# A nanobody against CMP-N-acetylneuraminic acid synthetase

The target was CMP-N-acetylneuraminic acid synthetase from Bradyrhizobium, a member of the enzyme family that activates sialic acid. The site combined an exposed strand with neighbouring helices and loops bearing both acidic and basic side chains.

Target sequence: MNAPPGKPSFAALVPLRGGSKSIPGKNIKPFCGQPLCAWTLRALLDCGMISRVFVSTDSEEIAAVARSIDSRILIHPRPTHLAADNSTTEEAIYDLIDACDIPEKYLITAQATSPQTTHHDVSAAISHLAASGADSLVTCVRTRRFFWNDDATPINYDPARRPLRQRWNGTLMENGAFYISTVDRLRERSARLHGKIAVYEMDESTSIELDELSDWEALEATFRRNIAG

Starting nanobody: QVQLQESGGGLVQAGGSLRLSCAASGSTSNINAMGWYRQAPGKQRELLASINRRGRTRYADSVKDRFTISRDNAKNTVYLQINSLKPEDTAVYYCNSRAWADPNTMKYYWGQGTQVTVSS

This is the structural model for those sequences.
Amino acid sequence: MNAPPGKPSFAALVPLRGGSKSIPGKNIKPFCGQPLCAWTLRALLDCGMISRVFVSTDSEEIAAVARSIDSRILIHPRPTHLAADNSTTEEAIYDLIDACDIPEKYLITAQATSPQTTHHDVSAAISHLAASGADSLVTCVRTRRFFWNDDATPINYDPARRPLRQRWNGTLMENGAFYISTVDRLRERSARLHGKIAVYEMDESTSIELDELSDWEALEATFRRNIAG
Amino acid sequence: QVQLQESGGGLVQAGGSLRLSCAASGSTSNINAMGWYRQAPGKQRELLASINRRGRTRYADSVKDRFTISRDNAKNTVYLQINSLKPEDTAVYYCNSRAWADPNTMKYYWGQGTQVTVSS
Repeated sequence: MNAPPGKPSFAALVPLRGGSKSIPGKNIKPFCGQPLCAWTLRALLDCGMISRVFVSTDSEEIAAVARSIDSRILIHPRPTHLAADNSTTEEAIYDLIDACDIPEKYLITAQATSPQTTHHDVSAAISHLAASGADSLVTCVRTRRFFWNDDATPINYDPARRPLRQRWNGTLMENGAFYISTVDRLRERSARLHGKIAVYEMDESTSIELDELSDWEALEATFRRNIAG
Repeated sequence: QVQLQESGGGLVQAGGSLRLSCAASGSTSNINAMGWYRQAPGKQRELLASINRRGRTRYADSVKDRFTISRDNAKNTVYLQINSLKPEDTAVYYCNSRAWADPNTMKYYWGQGTQVTVSS
């Protein structure tokens, strides 16, 4: 049996490729005493609206770590050509949908490099999606930075009327934490953001993704304060 | 465990057609998807087409107009119709399945491959 009948449900996908140029073994490297991926995986497992959590990986080592985190995690093998440095998240999503029967209405795609995501964030985003009537959802932080195009034109403000930051809403910027997508649209090869798009605004502290080793110590310190509090 | 046996390869003239077959045996109720890959000498194995349990298909852009995947559930067999063949289609063609090895772990299973050679 691949999915429970009769309840609205969400499936979740955490893509965990084995290769990382900047941080070898990043997805399973210890972060605050647990494999990096464990934080994201447990946040999804702790959300009651998510019926199934998939890991997509090309790595037997990552598969073994994911199985050791929680026996409910479903391991989906990813072909190596879909796990290259230039492979897109959509390719991993389509690979899962093509290989598995996903009867859930929505798919949540969450990134292990955003370990600050909590089950509260996921639950609130699900509620926001439902309330807005949207087809997909992206997580963002609000930034009060001024952006410019390469052709020397402004993007998000008028230089002749430079806003005071405390009186300016700024701009929503994706933080890479997670996305919610309609599975039927993904089956037809829509991108993960499609139709009516909702934005779930997360705390500004979630703007940091783990891309470099120097980010680890800083984010671990922040994360330890959050766990203690 | 799932065992896969390919057939239908061979030598064919450019512009011709072949129908490849892949018969699955063993724990076939655990199969979620089947597909066809090919590998030319010195190249990586590439996905050509897949078909899942519900009959949904996917094709690589390079072959979507010429190749058709289908299945016969009664025979646990998946077919690849390959039309308008070109010399660059010369390769070993592999059948693949994705099946649950245990309740939580899906794995790939591969056939031995069948040679397709397209003469100019």

All structures and binding outcomes here were predicted by computer, and none was measured. Numbering runs sequentially along each chain, without an antibody scheme. Each variant was made from the best nanobody so far, the incumbent, and compared with it.

## CDR1, CDR2 and the strand contact

The first variant combined R to Y at position 54 with M to L at position 106, and scored far below the starting design. In CDR2, R54 had formed a salt bridge with target D101. In CDR3, M106 had hydrogen-bonded backbone to backbone with target I75 and rested against target P77 and C100. The variant could not be placed reliably on the target, and neither mutation could be blamed alone.

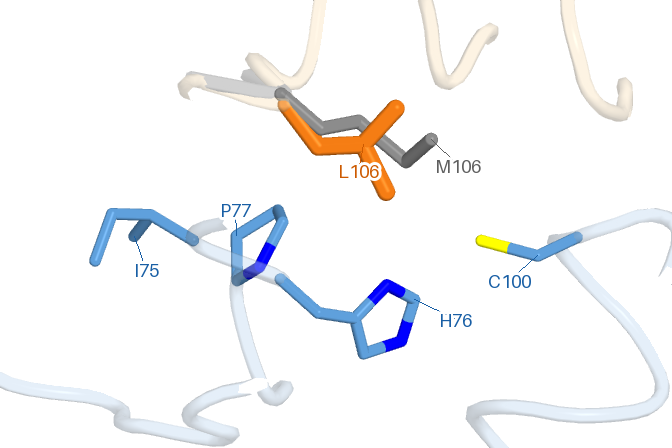
M to L at position 106, overlaid on the earlier pose, with the old side chain gray, the new one orange and target I75, H76, P77 and C100 blue. The close-ups each come from a single predicted structure, whose polar contacts are dashed; the text follows the consensus of the predictions, so the two can differ.

With R to D at position 58, predicted affinity fell steeply. This CDR2 arginine had made a salt bridge with target D98 while lying against target R189. No dependable pose emerged, but aspartate probably removed that packing and turned attraction to D98 into repulsion.

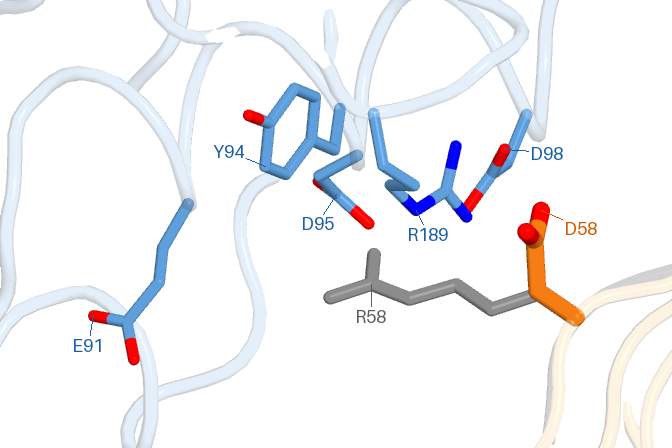
R to D at position 58, overlaid on the earlier pose, near target D95, D98 and R189.

A to P at position 33 was predicted to be severely damaging. The small CDR1 alanine had nestled against target A99. Proline restricts the backbone and lacks an amide hydrogen, so it may have distorted this close fit, although the modelled complex was too uncertain to tell.

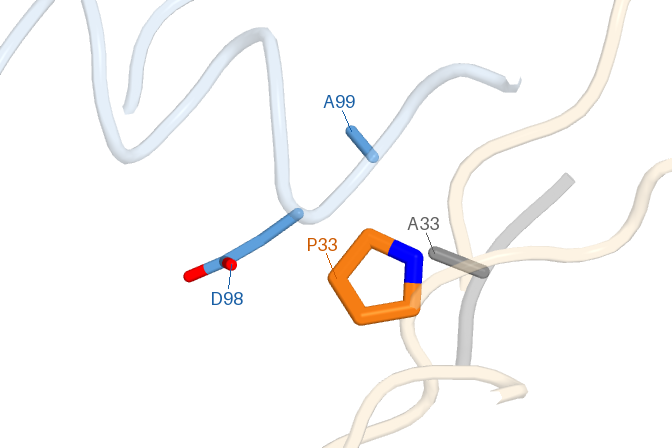
A to P at position 33, beside target D98 and A99.

Pairing R to T at position 53 with M to L at position 106 gave a variant that scored far below the incumbent. R53 in CDR2 had lacked a stable target partner, whereas M106 had touched target I75, P77 and C100. Again no credible pose formed. Two failures sharing leucine suggested that its branched side chain fitted poorly where flexible methionine had lain, but it was never tested alone.

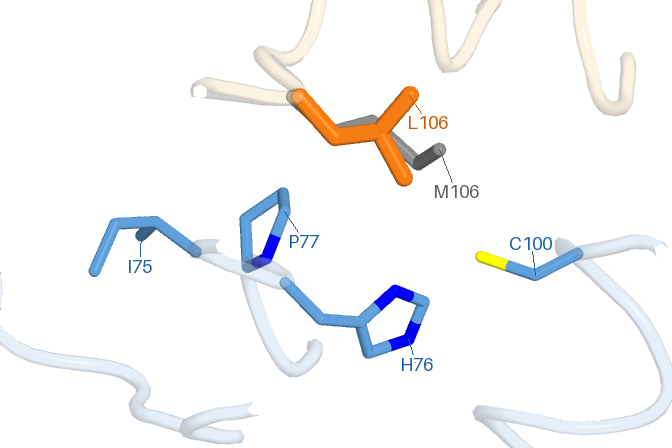
M to L at position 106, among target I75, H76, P77 and C100.

## The tip of CDR3

Predicted affinity rose with D to T at position 102, and this variant became the incumbent. Neither residue made a persistent target contact, and binder N104 lost its packing against target L74, so the contacts did not explain the gain. A change in loop shape or overall charge may have contributed.

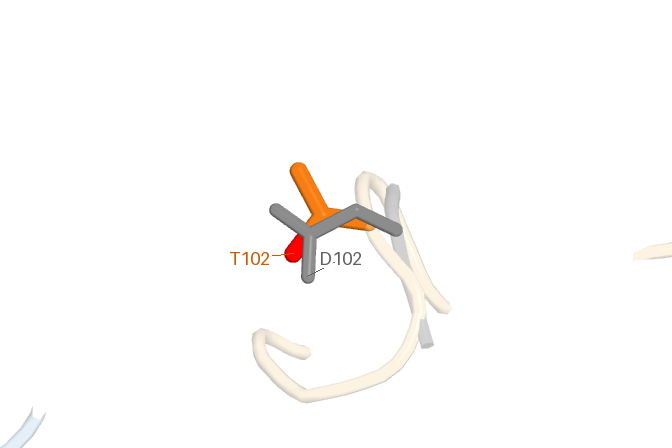
D to T at position 102, with no target residue close enough to draw.

N to T at position 104 scored below the new incumbent and was dropped. Threonine kept the backbone pairing with target I75, exchanged a hydrogen bond to the backbone of target S71 for one to target R67, and leaned on target L74. These plausible new contacts offered no clear reason for the decline.

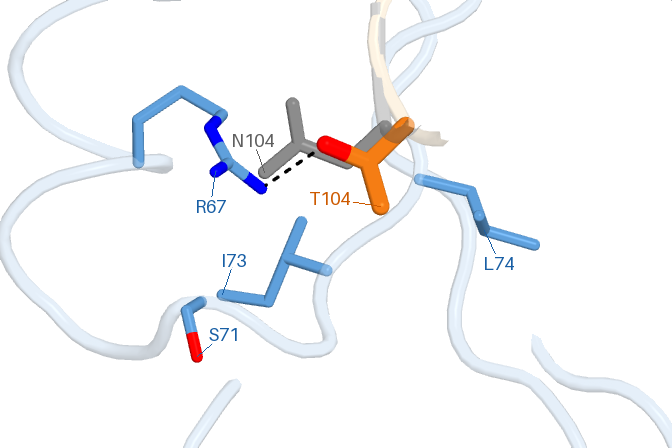
N to T at position 104, near target R67, S71, I73 and L74.

## The charged surfaces flanking the strand

S to A at position 50 together with R to Q at position 54 was predicted to be tolerated, changing little and leaving the incumbent in place. In CDR2, alanine gave up serine's faint contact with target D98. Glutamine still lay against target D101 without the salt bridge, suggesting that a positive charge at position 54 was dispensable.

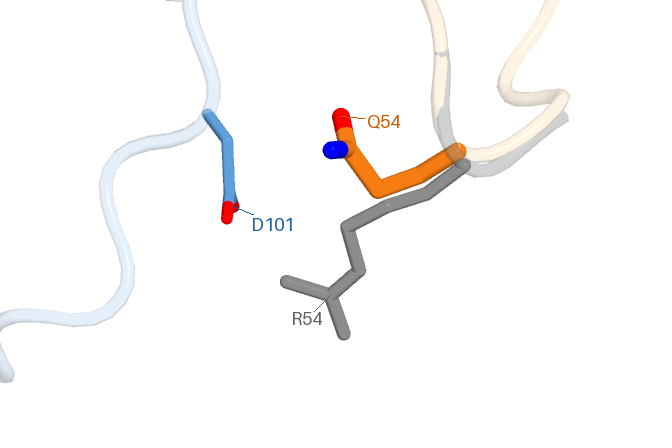
R to Q at position 54, next to target D101.

N to A at position 32 and K to R at position 107 were jointly predicted to be advantageous, and both were carried forward. In CDR1, alanine lost asparagine's hydrogen bond to the backbone of target A99. In CDR3, lysine had only grazed target P77, whereas arginine formed a salt bridge with target E60 despite the nearby positive charge of target R67. That bridge was a plausible source of the gain, though this variant did not separate the mutations.

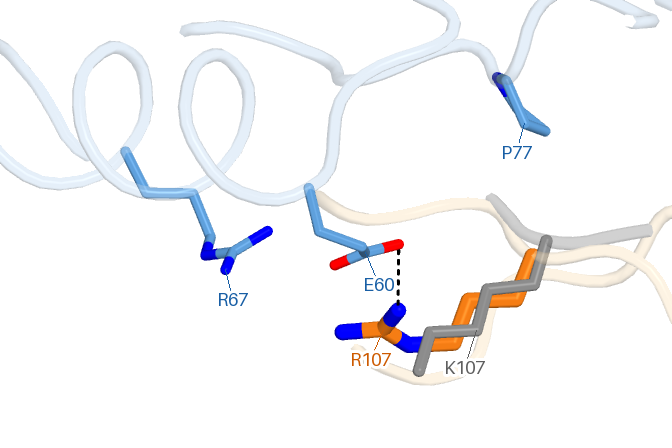
K to R at position 107, with target E60, R67 and P77.

After R to H at position 56 and P to I at position 103, predicted affinity fell. R56 in CDR2 had packed against target R187 despite their like charges, and the shorter histidine hardly reached it. Position 103 in CDR3 only brushed target L74 with either residue. Lost packing or a loop loosened by removing proline could have been responsible.

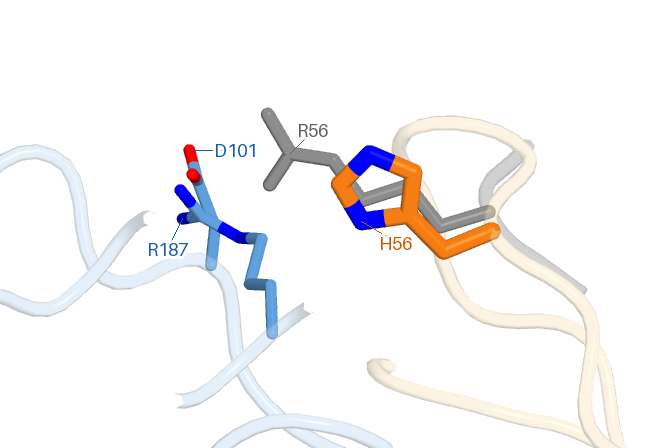
R to H at position 56, near target D101 and R187.

A variant with R to S at position 56 and R to F at position 98 scored far below the incumbent. Binder R56 had lain against target R187. Binder R98, in CDR3, had hydrogen-bonded to target H76, touched target A99 and formed a salt bridge with target D95. A phenyl ring cannot supply those polar bonds, but with two mutations and no trustworthy pose, the cause stayed unresolved.

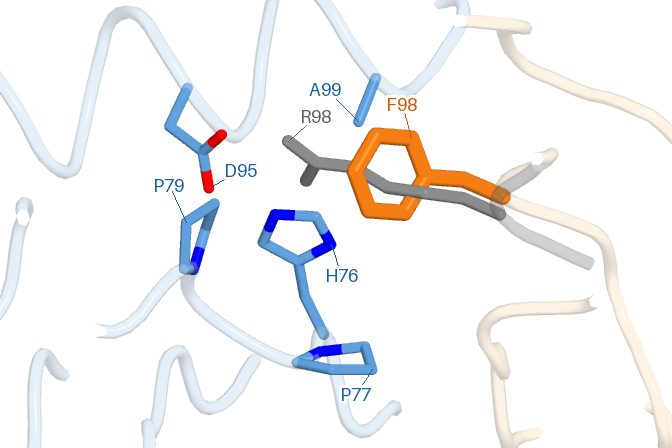
R to F at position 98, among target H76, P77, P79, D95 and A99.

N to T at position 52 with R to N at position 98 scored about level with the incumbent and was not kept. Asparagine at position 98 lost the bridge to target D95, but retained a hydrogen bond to target H76 and added one to the backbone of target A99. In CDR2, threonine traded a bond to the backbone of target D98 for contacts with target C100 and D101. Binder R53 and R54 gained backbone hydrogen bonds to D101, and binder A32 met C100, while binder M106 left target P77. The rearranged contacts apparently offset the losses.

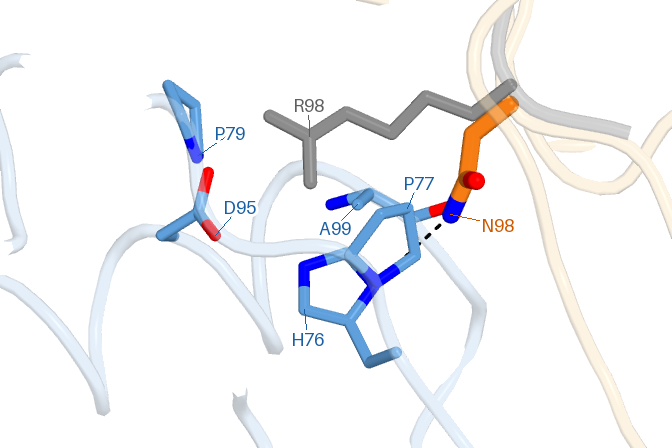
R to N at position 98, with target H76, D95 and A99.

## CDR3 along the strand and helix

Combining N to T at position 104 with Y to E at position 108 raised predicted affinity, and both mutations entered the incumbent. Threonine again lost the bond to target S71, kept the pairing with target I75 and packed against target L74. Glutamate retained tyrosine's contact with target P77 but not P79, and framework Y37 of the binder now met target H81. Because threonine alone had scored lower earlier, the benefit presumably depended on glutamate or on the mutations adopted in between.

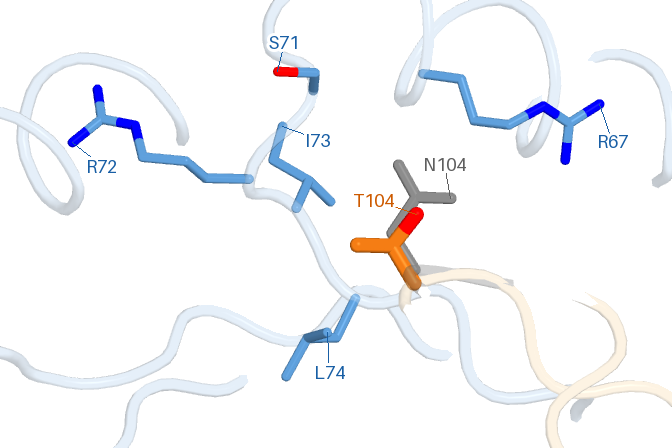
N to T at position 104, beside target R67, S71, R72, I73 and L74.

A to G at position 33 with R to K at position 107 was predicted to be damaging. Glycine lost alanine's contact with target A99, whereas lysine preserved the salt bridge to target E60. Elsewhere, binder L47 gained contact with target H81, and binder R98 lost a hydrogen bond to the backbone of target P77. The missing methyl group at position 33 was a reasonable suspect, though lysine could have contributed.

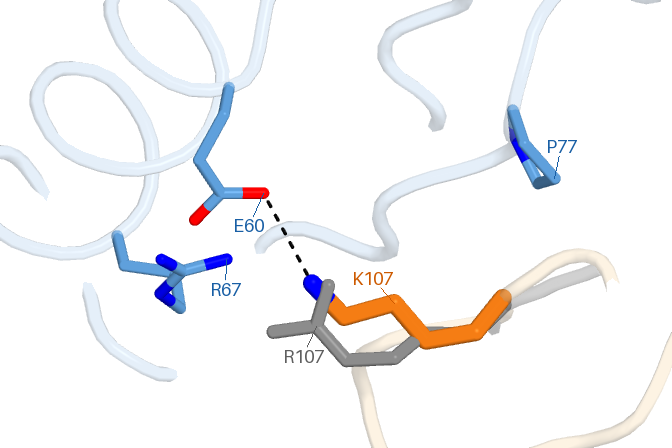
R to K at position 107, with target E60, R67 and P77.

R to Y at position 107 scored below the incumbent. The salt bridge to target E60 disappeared, and tyrosine made only glancing contact with target E60, R67 and P77. This single mutation supported the inference that a long, positive side chain suited the acidic spot on the helix.

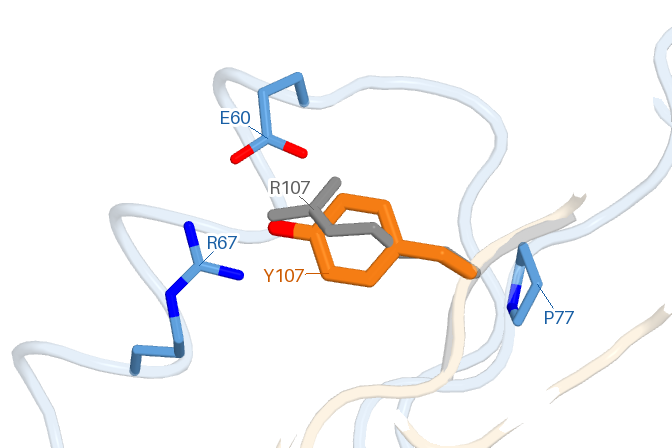
R to Y at position 107, near target E60, R67 and P77.

## The helices bearing target D98 and R67

With A to V at position 32 and R to Y at position 58, predicted affinity fell sharply. Valine, like alanine, scarcely touched target A99. Tyrosine lost arginine's salt bridge to target D98, its hydrogen bond to the backbone of target R187 and most of its packing. Binder R98 also lost its bond to target P77, and binder M106 its contact with target C100. Alongside the earlier aspartate result, this pointed to position 58, without clearing valine.

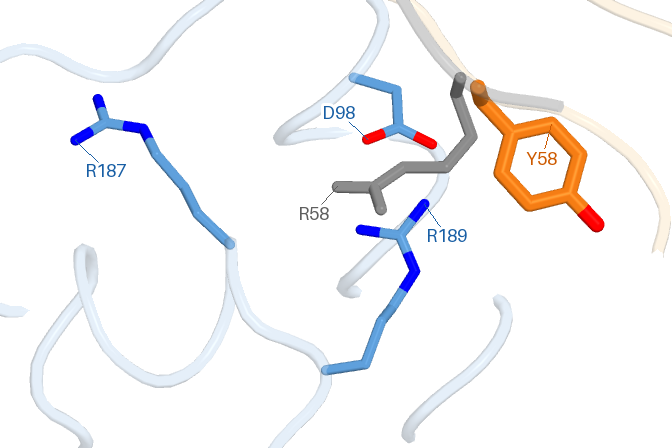
R to Y at position 58, with target D98, R187 and R189.

T to D at position 105 left predicted affinity about unchanged, so the incumbent stayed. This CDR3 residue exchanged packing against target I75 for a salt bridge with target R67, while binder R107 lost its bridge to target E60. The gain and the losses seemed to cancel.

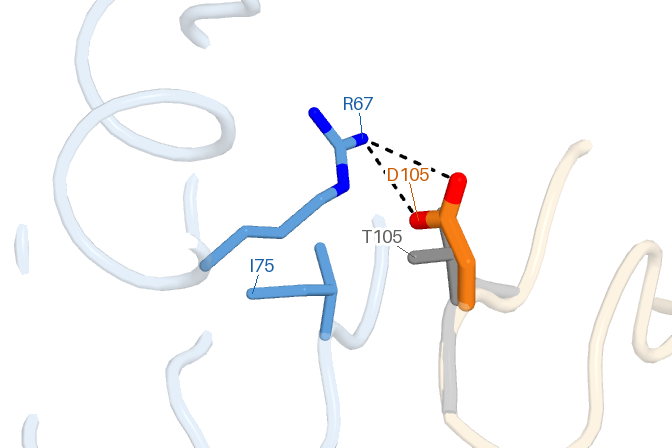
T to D at position 105, beside target R67 and I75.

## The whole interface

The best design scored far above the start and had a confidently predicted interface. It carried N to A at position 32, D to T at position 102, N to T at position 104, K to R at position 107 and Y to E at position 108.

Final nanobody: QVQLQESGGGLVQAGGSLRLSCAASGSTSNIAAMGWYRQAPGKQRELLASINRRGRTRYADSVKDRFTISRDNAKNTVYLQINSLKPEDTAVYYCNSRAWATPTTMREYWGQGTQVTVSS

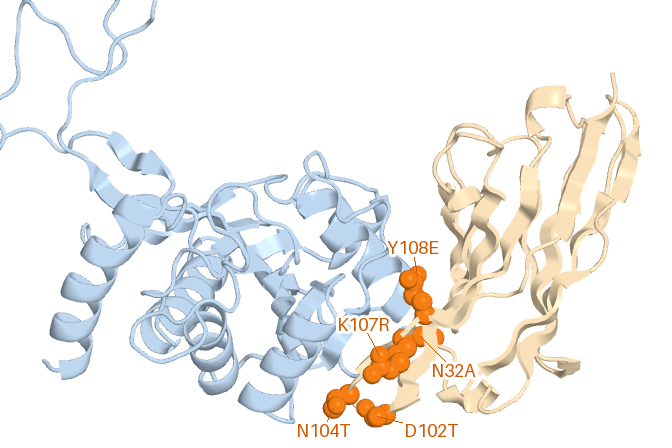
The final complex, with the target pale blue, the binder pale orange and side chains that differ from the start as orange spheres.

The predictions favored a CDR3 that paired its backbone with target I75 through positions 104 and 106. Around that pairing, binder W100 and T104 covered target L74, and a flexible methionine at position 106 lay against target H76, P77 and C100. They also favored arginine at position 58 for target D98, a positive side chain at position 107 for target E60, and a small alanine at position 33 against target A99. Threonine was preferred to aspartate at position 102, while T104 was favored only in the variant that also carried E108.

Binder R56 appeared worth keeping, whereas positions 54 and 98 accepted neutral polar side chains in the combinations tried. The predictions argued against an acid at position 58, proline at position 33 and tyrosine at position 107. On weaker evidence from paired mutations, they also disfavored leucine at position 106, glycine at position 33 and aromatic rings at positions 54, 58 and 98.